Biochemist: The target is UPF0758 protein NE1464 from Nitrosomonas europaea. The two sequences are:
Target: MAISDWPEAERPREKLIEKGAAALSDAELLAIFLRTGITGVSAVELARKLLTHFGSLTKLCAASLHEFSELPGMGPAKFAQLQAVMEMAKRALAEELKNGDIMDSPQSVRNYLCLSLKGKPYEVFVGIFLDARHRTIVTEELFNGTLTQASVYPREVVKRALYHNAAAMIFAHNHPSGIAEPSTADEILTQSLKQALALVDVKVLDHFVIGSSEVVSFAERGLI
Starting binder, the first reference: DSIKKLISLFGKLYVLMNKDIDLIFIFMAIFFEVVDDTESNDIEEIYEKLLEEFKKLAKKYPEKGIILIDVAEKNKELVKEIIREYLKLR

In silico complex, binder last:
Amino acid sequence: MAISDWPEAERPREKLIEKGAAALSDAELLAIFLRTGITGVSAVELARKLLTHFGSLTKLCAASLHEFSELPGMGPAKFAQLQAVMEMAKRALAEELKNGDIMDSPQSVRNYLCLSLKGKPYEVFVGIFLDARHRTIVTEELFNGTLTQASVYPREVVKRALYHNAAAMIFAHNHPSGIAEPSTADEILTQSLKQALALVDVKVLDHFVIGSSEVVSFAERGLI
Amino acid sequence: DSIKKLISLFGKLYVLMNKDIDLIFIFMAIFFEVVDDTESNDIEEIYEKLLEEFKKLAKKYPEKGIILIDVAEKNKELVKEIIREYLKLR
Repeated sequence: MAISDWPEAERPREKLIEKGAAALSDAELLAIFLRTGITGVSAVELARKLLTHFGSLTKLCAASLHEFSELPGMGPAKFAQLQAVMEMAKRALAEELKNGDIMDSPQSVRNYLCLSLKGKPYEVFVGIFLDARHRTIVTEELFNGTLTQASVYPREVVKRALYHNAAAMIFAHNHPSGIAEPSTADEILTQSLKQALALVDVKVLDHFVIGSSEVVSFAERGLI
Repeated sequence: DSIKKLISLFGKLYVLMNKDIDLIFIFMAIFFEVVDDTESNDIEEIYEKLLEEFKKLAKKYPEKGIILIDVAEKNKELVKEIIREYLKLR
């Protein structure tokens, strides 16, 4: 008798079909695409080990094939599966950002920014322009290269906000070093931008710093 | 490379599914299961097994299963191309 017939309603694949991907934990979603475990380790258990090893699903998907393949049962085919799944997730989040639906879910904003900015070898400074209902109008790269206070000019950011008729903005940038802790320069720049945009009635809602292992919110830290 | 091509092909299928993330994830979950469980490299055989799985799905989940059957039948050559590219990685 197949013991696998026990708790069918609890199986990740059935949950995906009945309730959609949003109902799954990261481990459950990953287990669907891992499918089978390895000797002595179930697929869900293997998924948990992978997430613990890399720290998060986003970090797992940023890993190189070499890093991924060092783990038991991991190879090029499973790497390709996961890369394809994450790209579809990225495209779905990008569509939500363009349509403005994502602002009711701060976690979706974090996930999109992490997928888009993590792993870049240079700093990218991004502005998300929002309408009066905080729906996304557009996302723009405002600067790339070595980021300094002199590299992002408040005047130019104000011009872009007025061009888009924005009512609010969210900023994000990555640190190629992998350290997500905001620098003093980041704080000064953010306050400068906030002050300049306030003069034209554009509210800065948050600033996210994208590291290799974490995402830091200025709002959650009380820095904005 | 083969991973980038595979991603591009799934992206086309995603658009054909009206950008429904749940449908493309269900498709991918069943697709990888069928291909990984089929020892043969016969693309037509794998396609027919995939279609059989969607028919089984439609018995339990008619709305989603019927959509997946329709997409797979109307886009048979795209699905076969996805199979071909994934087999290079298997």
The complexes are modelled and every verdict on binding is computed from those models, so each one is a prediction, not a measurement. First swap: Y61R, in a loop of the binder. Does it affect how the binder binds the target?

Structural biologist: It seems to: predicted binding weakens, so Y61 stays. In the reference, Y61 lies against the target's I17 and E18 and hydrogen-bonds to E18. R61 still touches both residues, but the hydrogen bond is gone, and no salt bridge with E18 takes its place despite the opposite charges. That lost bond is a likely part of the cost. A few contacts by the binder's F10, F25 and M28 also drop out.

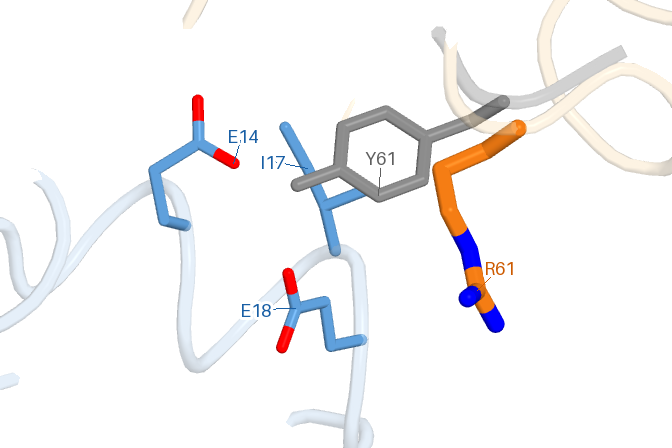
Close-up of Y61R, with the old side chain in gray, the new one in orange and the target's E14, I17 and E18 in blue. Each close-up shows one of several predicted models, with close polar atoms joined by dashes; the text goes by what most predictions agree on, which may be fewer bonds.

Biochemist: Next is A29M, on the binder's helix 2. Would it hurt the binder's grip on the target?

Structural biologist: No, it is predicted to improve it, and M29 enters the reference. A29 reaches only the target's F33. M29 keeps that contact and adds R13, L16, I17 and I32. Most of those neighbors are nonpolar, so a larger nonpolar side chain probably gains by covering more of them.

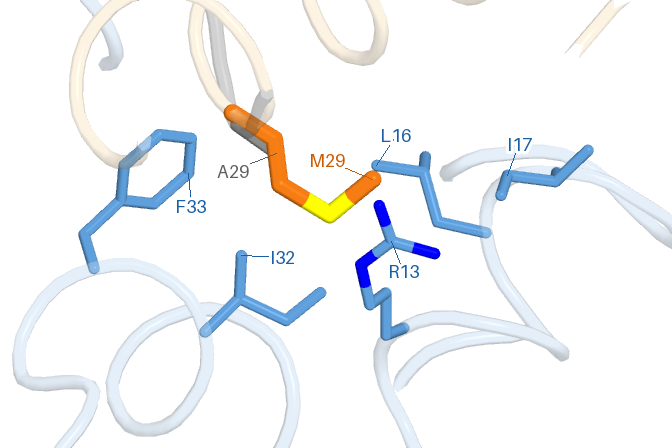
Close-up of A29M beside the target's R13, L16, I17, I32 and F33.

Biochemist: Now three swaps at once: M29I and F32L on helix 2, plus Y61T in the loop. Where does this variant land relative to the reference?

Structural biologist: Well below it, by prediction, so all three are dropped. In the reference, M29 covers that nonpolar group, F32 lies against the target's F33 and Q81, and Y61 holds I17 and E18. In the variant, the model cannot place any of the three new side chains with confidence, so there are no new contacts to interpret. All three are smaller than what they replace, and lost coverage may be the problem, but the round can't divide the blame.

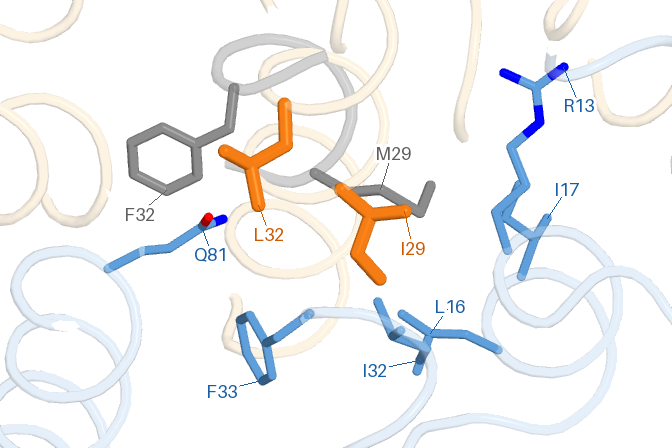
Close-up of M29I and F32L near the target's R13, L16, I17, I32, F33 and Q81.

Biochemist: Back to the reference with M29. The next pair is G11W on helix 1 and I21Y on helix 2. Do they affect how the binder binds the target?

Structural biologist: They seem to: binding is expected to weaken, and neither is kept. W11 does make contacts, covering the target's M88, R91, A92 and E95, where G11 had almost none. Y21, however, gives up I21's contacts with M88 and A92 and only grazes A21. Nearby, the binder's I7, K19 and I24 each lose a contact too. Perhaps the bulk added at the two positions disturbs a surface that already fits, though the swaps aren't tested apart.

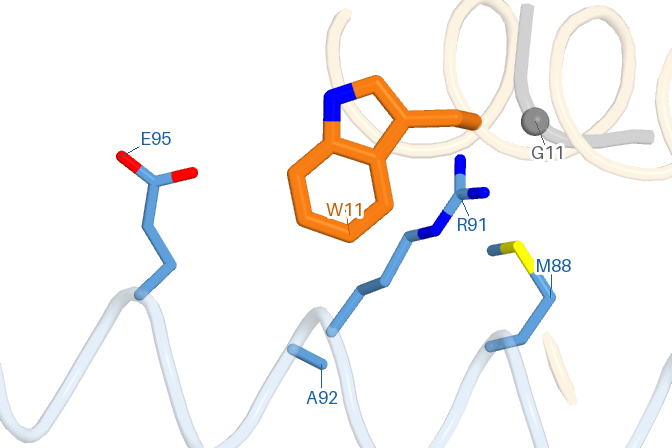
Close-up of G11W beside the target's M88, R91, A92 and E95.

Biochemist: Another pair: K19R, in a loop, and I26Y, on helix 2. Would this variant hurt the binder's grip?

Structural biologist: Yes, it is predicted to weaken binding badly, so the reference stands. K19 both touches the target's E95 and forms a salt bridge with it; R19 keeps the touch but not the salt bridge. Y26 meets the same two residues as I26, the target's L16 and I17. Tyrosine does bring a polar group to that nonpolar pair, which may not suit it. The contacts alone don't explain so large a drop, and the two swaps can't be separated.

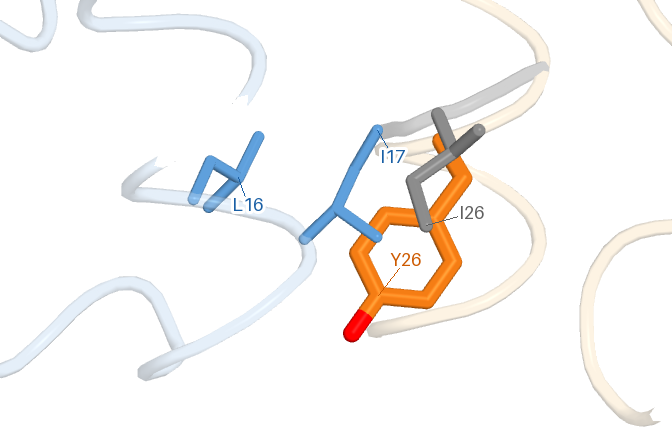
Close-up of I26Y beside the target's L16 and I17.

Biochemist: Three conservative changes now: I21V and E33D on helix 2, and Y86F on helix 5. Where does this one land relative to the reference?

Structural biologist: On par, according to the predictions, and the reference is left as it was. V21 keeps I21's contact with the target's A92 but loses M88. D33 keeps the salt bridge with R13 and gains one with R35, which E33 only touched. F86 gives up Y86's hydrogen bond to Q81 but still lies against A77 and now Q81. Each new side chain keeps the broad character of the old one, which may be why little changes. Small gains and losses could also be cancelling out.

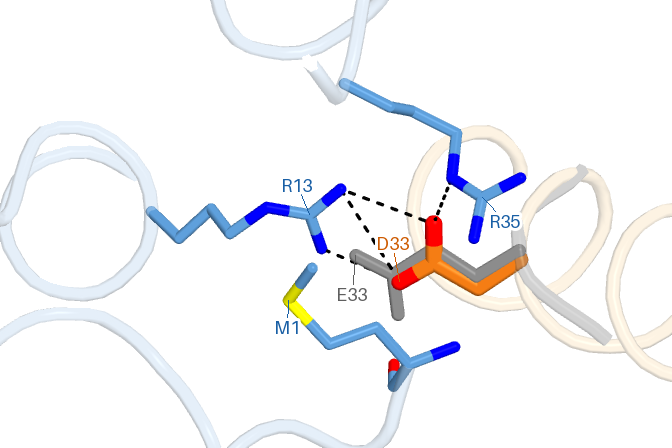
Close-up of E33D near the target's R13 and R35.

Biochemist: A single swap on helix 5: L89F. Does it affect how the binder binds the target?

Structural biologist: It doesn't appear to; predicted binding holds about level, and L89 stays for now. L89 makes only marginal contact with the target's P76, A77 and A80, while F89 sits firmly against all three. The larger aromatic ring plausibly explains the added contact, but that contact brings no clear predicted benefit here.

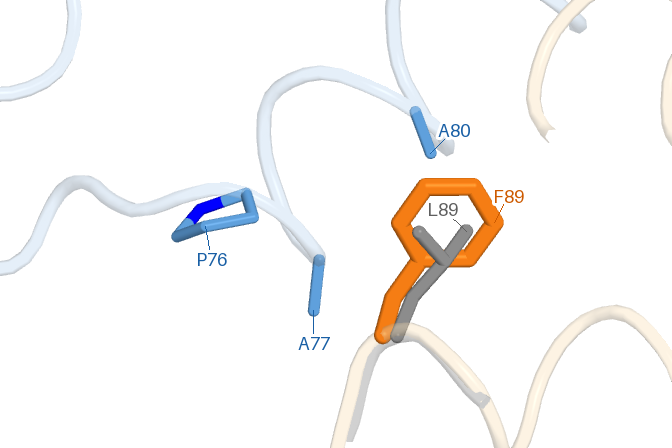
Close-up of L89F beside the target's P76, A77 and A80.

Biochemist: Three more together: K19R in the loop, with D22R and F32G on helix 2. Would they hurt the binder's grip on the target?

Structural biologist: Yes, severely, in the models, and none is carried forward. This time R19 keeps both the contact and the salt bridge with the target's E95. D22 had touched G20 and hydrogen-bonded to the backbone of A21; R22 has no steady contact at all. F32 had lain against F33 and Q81, whereas glycine has no side chain to do that, and G32 offers only a backbone hydrogen bond to R35. Losing the contacts at 22 and 32 probably accounts for much of the drop, in shares the round can't settle.

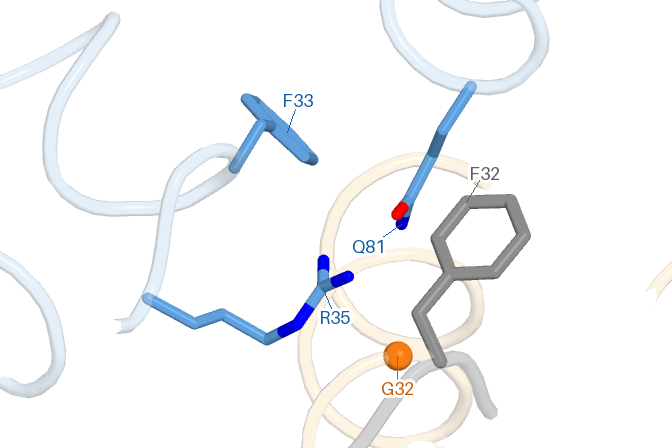
Close-up of F32G near the target's F33, R35 and Q81.

Biochemist: The next pair is I3L on helix 1 and F25Y on helix 2. Where do they land relative to the reference?

Structural biologist: Above it, by prediction, so L3 and Y25 both join M29 in the reference. L3 keeps I3's contacts with the target's F79 and A80 and adds Q83. Y25 keeps all of F25's nonpolar neighbors, L16, A21, L29 and V85, and adds a hydrogen bond to the backbone of V85. Both swaps gain something without losing a contact of their own, which fits the result, but they were only tried together.

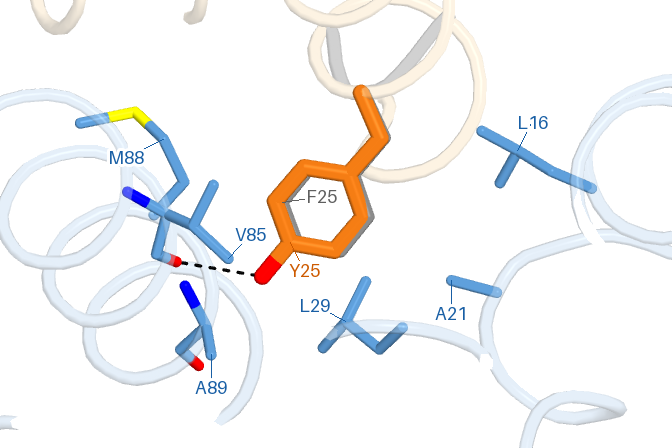
Close-up of F25Y near the target's L16, A21, L29, V85, M88 and A89.

Biochemist: Position 29 again, this time M29H. Does it affect how the binder binds the target?

Structural biologist: It seems to: predicted binding weakens sharply, and M29 stays. H29 is not short of contacts. It touches the target's R13, I32 and F33, and hydrogen-bonds to the backbone of I32. What it loses is M29's contact with L16 and I17. A polar ring is probably a poor exchange for a nonpolar chain here, and the new hydrogen bond doesn't make up for it.

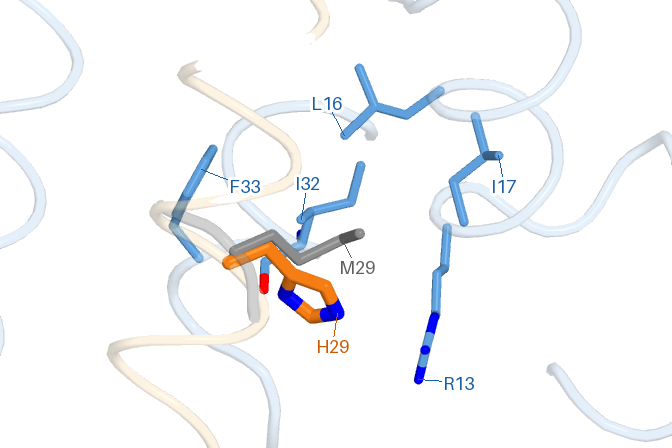
Close-up of M29H beside the target's R13, L16, I17, I32 and F33.

Biochemist: Now K60N, on helix 3. Would it hurt the binder's grip?

Structural biologist: No, binding should hold steady in the predictions, and K60 remains in the reference. K60 forms a salt bridge with the target's E8. N60 carries no charge, so it can't replace that bridge, and it has no steady contact with the target. The level result suggests the K60 bridge contributes little. It was also missing in the earlier I21V + E33D + Y86F round, which came out level too.

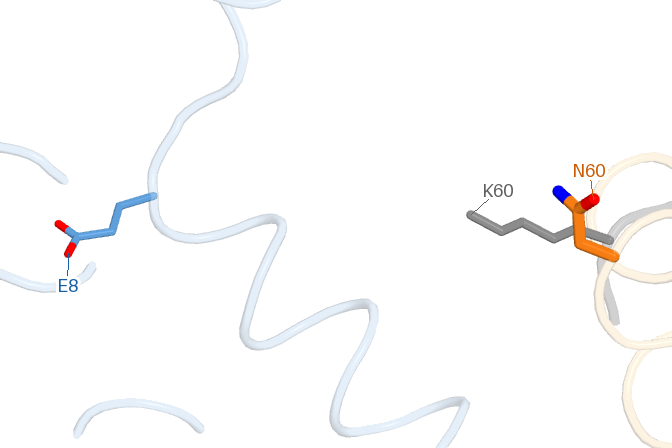
Close-up of K60N near the target's E8.

Biochemist: Three swaps: Y25L and V35A on helix 2, and L89F on helix 5. Where does this variant land relative to the reference?

Structural biologist: Above it, in the predictions, so L25, A35 and F89 all enter the reference. The contacts don't readily explain why. L25 keeps the target's L16 and V85 but loses A21, L29 and Y25's hydrogen bond to the V85 backbone. Position 35 has no steady target contact before or after. F89 lies against A80, yet L89F alone came out level on an earlier reference. The gain therefore belongs to the set, not to any one member.

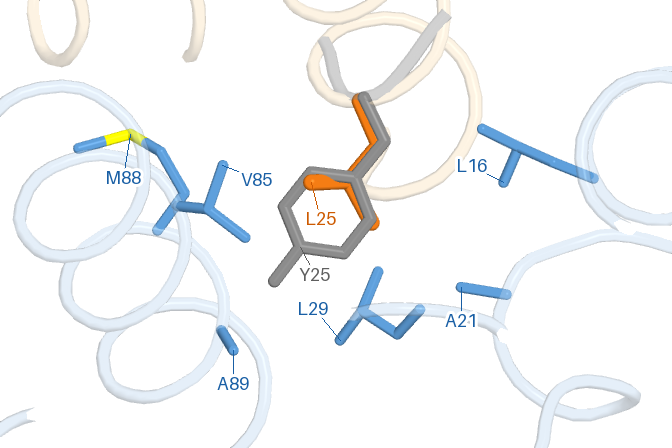
Close-up of Y25L near the target's L16, A21, L29, V85, M88 and A89.

Biochemist: Staying at that position, L25E. Does it affect how the binder binds the target?

Structural biologist: It seems to: binding is predicted to weaken, and L25 stays. E25 still touches the target's L16 but loses V85. Both neighbors are nonpolar, so a charged side chain is likely to be a poor match for them.

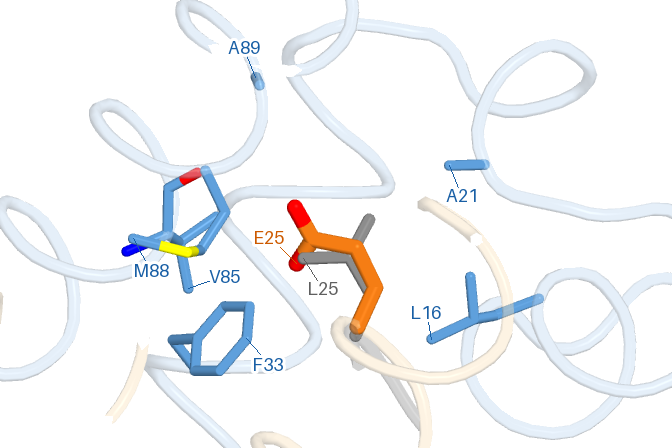
Close-up of L25E near the target's L16, A21, F33, V85, M88 and A89.

Biochemist: Next, D36W on helix 2, L57F on helix 3 and K74N on helix 4. Would this combination hurt the binder's grip?

Structural biologist: Yes, the prediction is weaker binding, so all three are dropped. In the current reference, D36 forms a salt bridge with the target's K78 and a hydrogen bond to Q81. W36 gives up both and lies against R35 and A77 instead. F57 touches I17 just as L57 did, and position 74 has no steady contact either way. The clearest local loss is at 36, but this round doesn't isolate it.

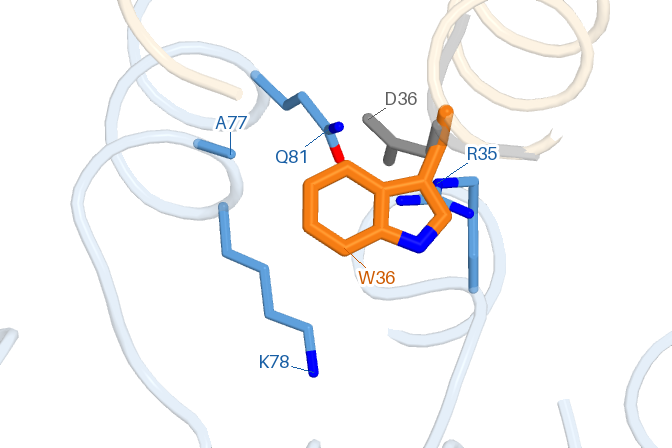
Close-up of D36W, from the round with L57F and K74N, near the target's R35, A77, K78 and Q81.

Biochemist: Then take D36W by itself. Where does it land relative to the reference?

Structural biologist: Below it, again by prediction, and D36 is kept. With nothing else changed, W36 touches the target's A77 but loses the salt bridge with K78 and the hydrogen bond to Q81. Tryptophan has no negative charge to offer K78, which probably explains at least part of the loss.

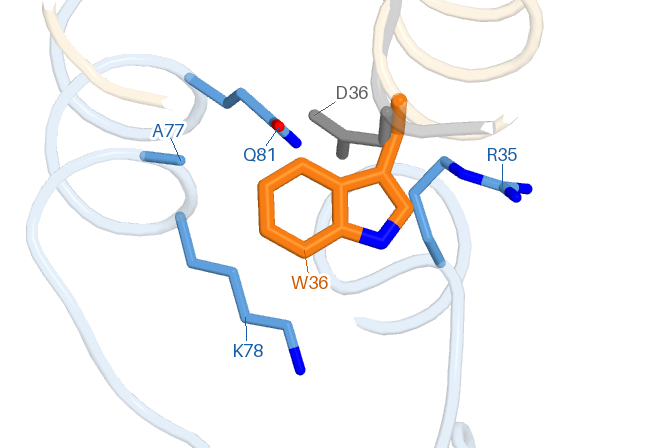
Close-up of D36W alone, near the target's R35, A77, K78 and Q81.

Biochemist: And K19R + D36W, from the same reference?

Structural biologist: Predicted binding weakens, this time by a wide margin, so neither swap is kept. W36 lies against the target's R35 and A77, again without D36's polar contacts. R19 keeps both the touch and the salt bridge with E95, so its listed contacts match K19's. Since D36W alone fell less far, K19R seems to add a cost of its own, but the contacts don't show what it is.

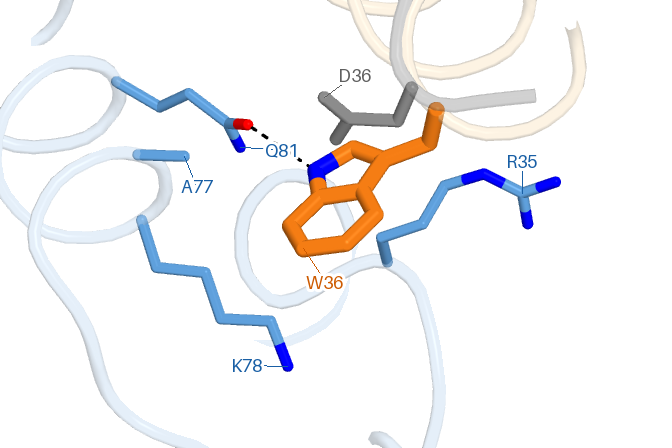
Close-up of D36W, from the round with K19R, near the target's R35, A77, K78 and Q81.

Biochemist: Now E39P, in a loop. Does it affect how the binder binds the target?

Structural biologist: It doesn't appear to; the prediction is level, and E39 stays in the reference. Neither E39 nor P39 has a steady contact with the target, which fits the lack of change.

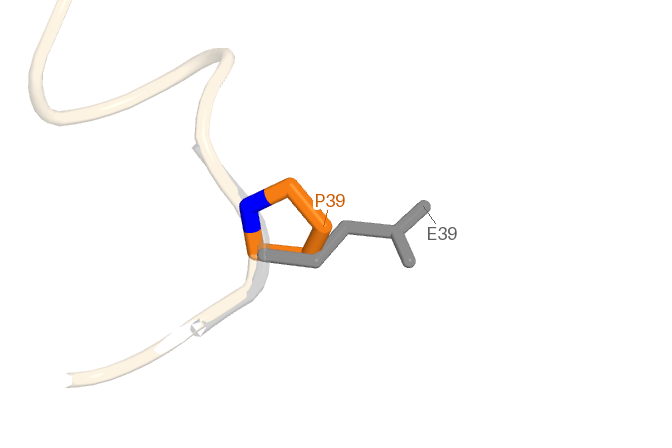
Close-up of E39P, with no target residue close enough to be drawn.

Biochemist: That was the last round. Which design finishes on top?

Structural biologist: The reference that came out of Y25L + V35A + L89F. Relative to the starting binder it carries I3L, F25L, A29M, V35A and L89F, and it is predicted to bind far better than that start.
Final binder: DSLKKLISLFGKLYVLMNKDIDLILIFMMIFFEVADDTESNDIEEIYEKLLEEFKKLAKKYPEKGIILIDVAEKNKELVKEIIREYLKFR

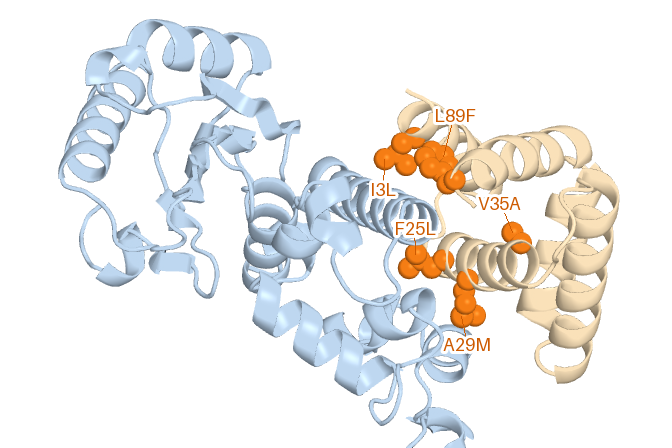
The whole final complex, with the target in pale blue, the binder in pale orange and the side chains that differ from the start as orange spheres.

Biochemist: So what does this target want from a binder?

Structural biologist: Mainly a nonpolar face, with polar contacts around it. The predictions favor these choices:

At position 29, a long, flexible nonpolar side chain. Methionine beats alanine and histidine in single swaps, and isoleucine appears only in a losing trio. It covers the target's L16, I17, I32 and F33.

At 25, a nonpolar side chain against L16 and V85. Glutamate loses there on its own. Phenylalanine, tyrosine and leucine all appear in successful references, but their ranking is never isolated.

At 32, phenylalanine against F33 and Q81; leucine and glycine occur only in losing sets. On helix 1, L3, I7, F10 and Y14 extend the nonpolar contact along F79, A80, A84 and M88, though only position 3 was varied there, and I3L won alongside F25Y.

Biochemist: And the polar positions?

Structural biologist: Keep an acid at 36, facing K78 and Q81, because tryptophan loses there even alone. Keep Y61 for its hydrogen bond to E18. An acid at 33 suits R13 and R35, and the aspartate version held level within its trio. D22 is worth keeping for its bond to the A21 backbone, with the caution that D22R was only tried in company. Lysine looks better than arginine at 19, opposite E95, but that too rests on combined swaps.

Biochemist: Where is there freedom, and what should be avoided?

Structural biologist: Positions 39 and 60 tolerate the changes tried, and 89 accepts leucine or phenylalanine. Avoid putting charge or extra polarity against the nonpolar patch, trimming the large side chains that cover it, or trading a well-placed acid for bulk. And don't simply count contacts: W11 and H29 both gain some, yet their variants are predicted to bind worse.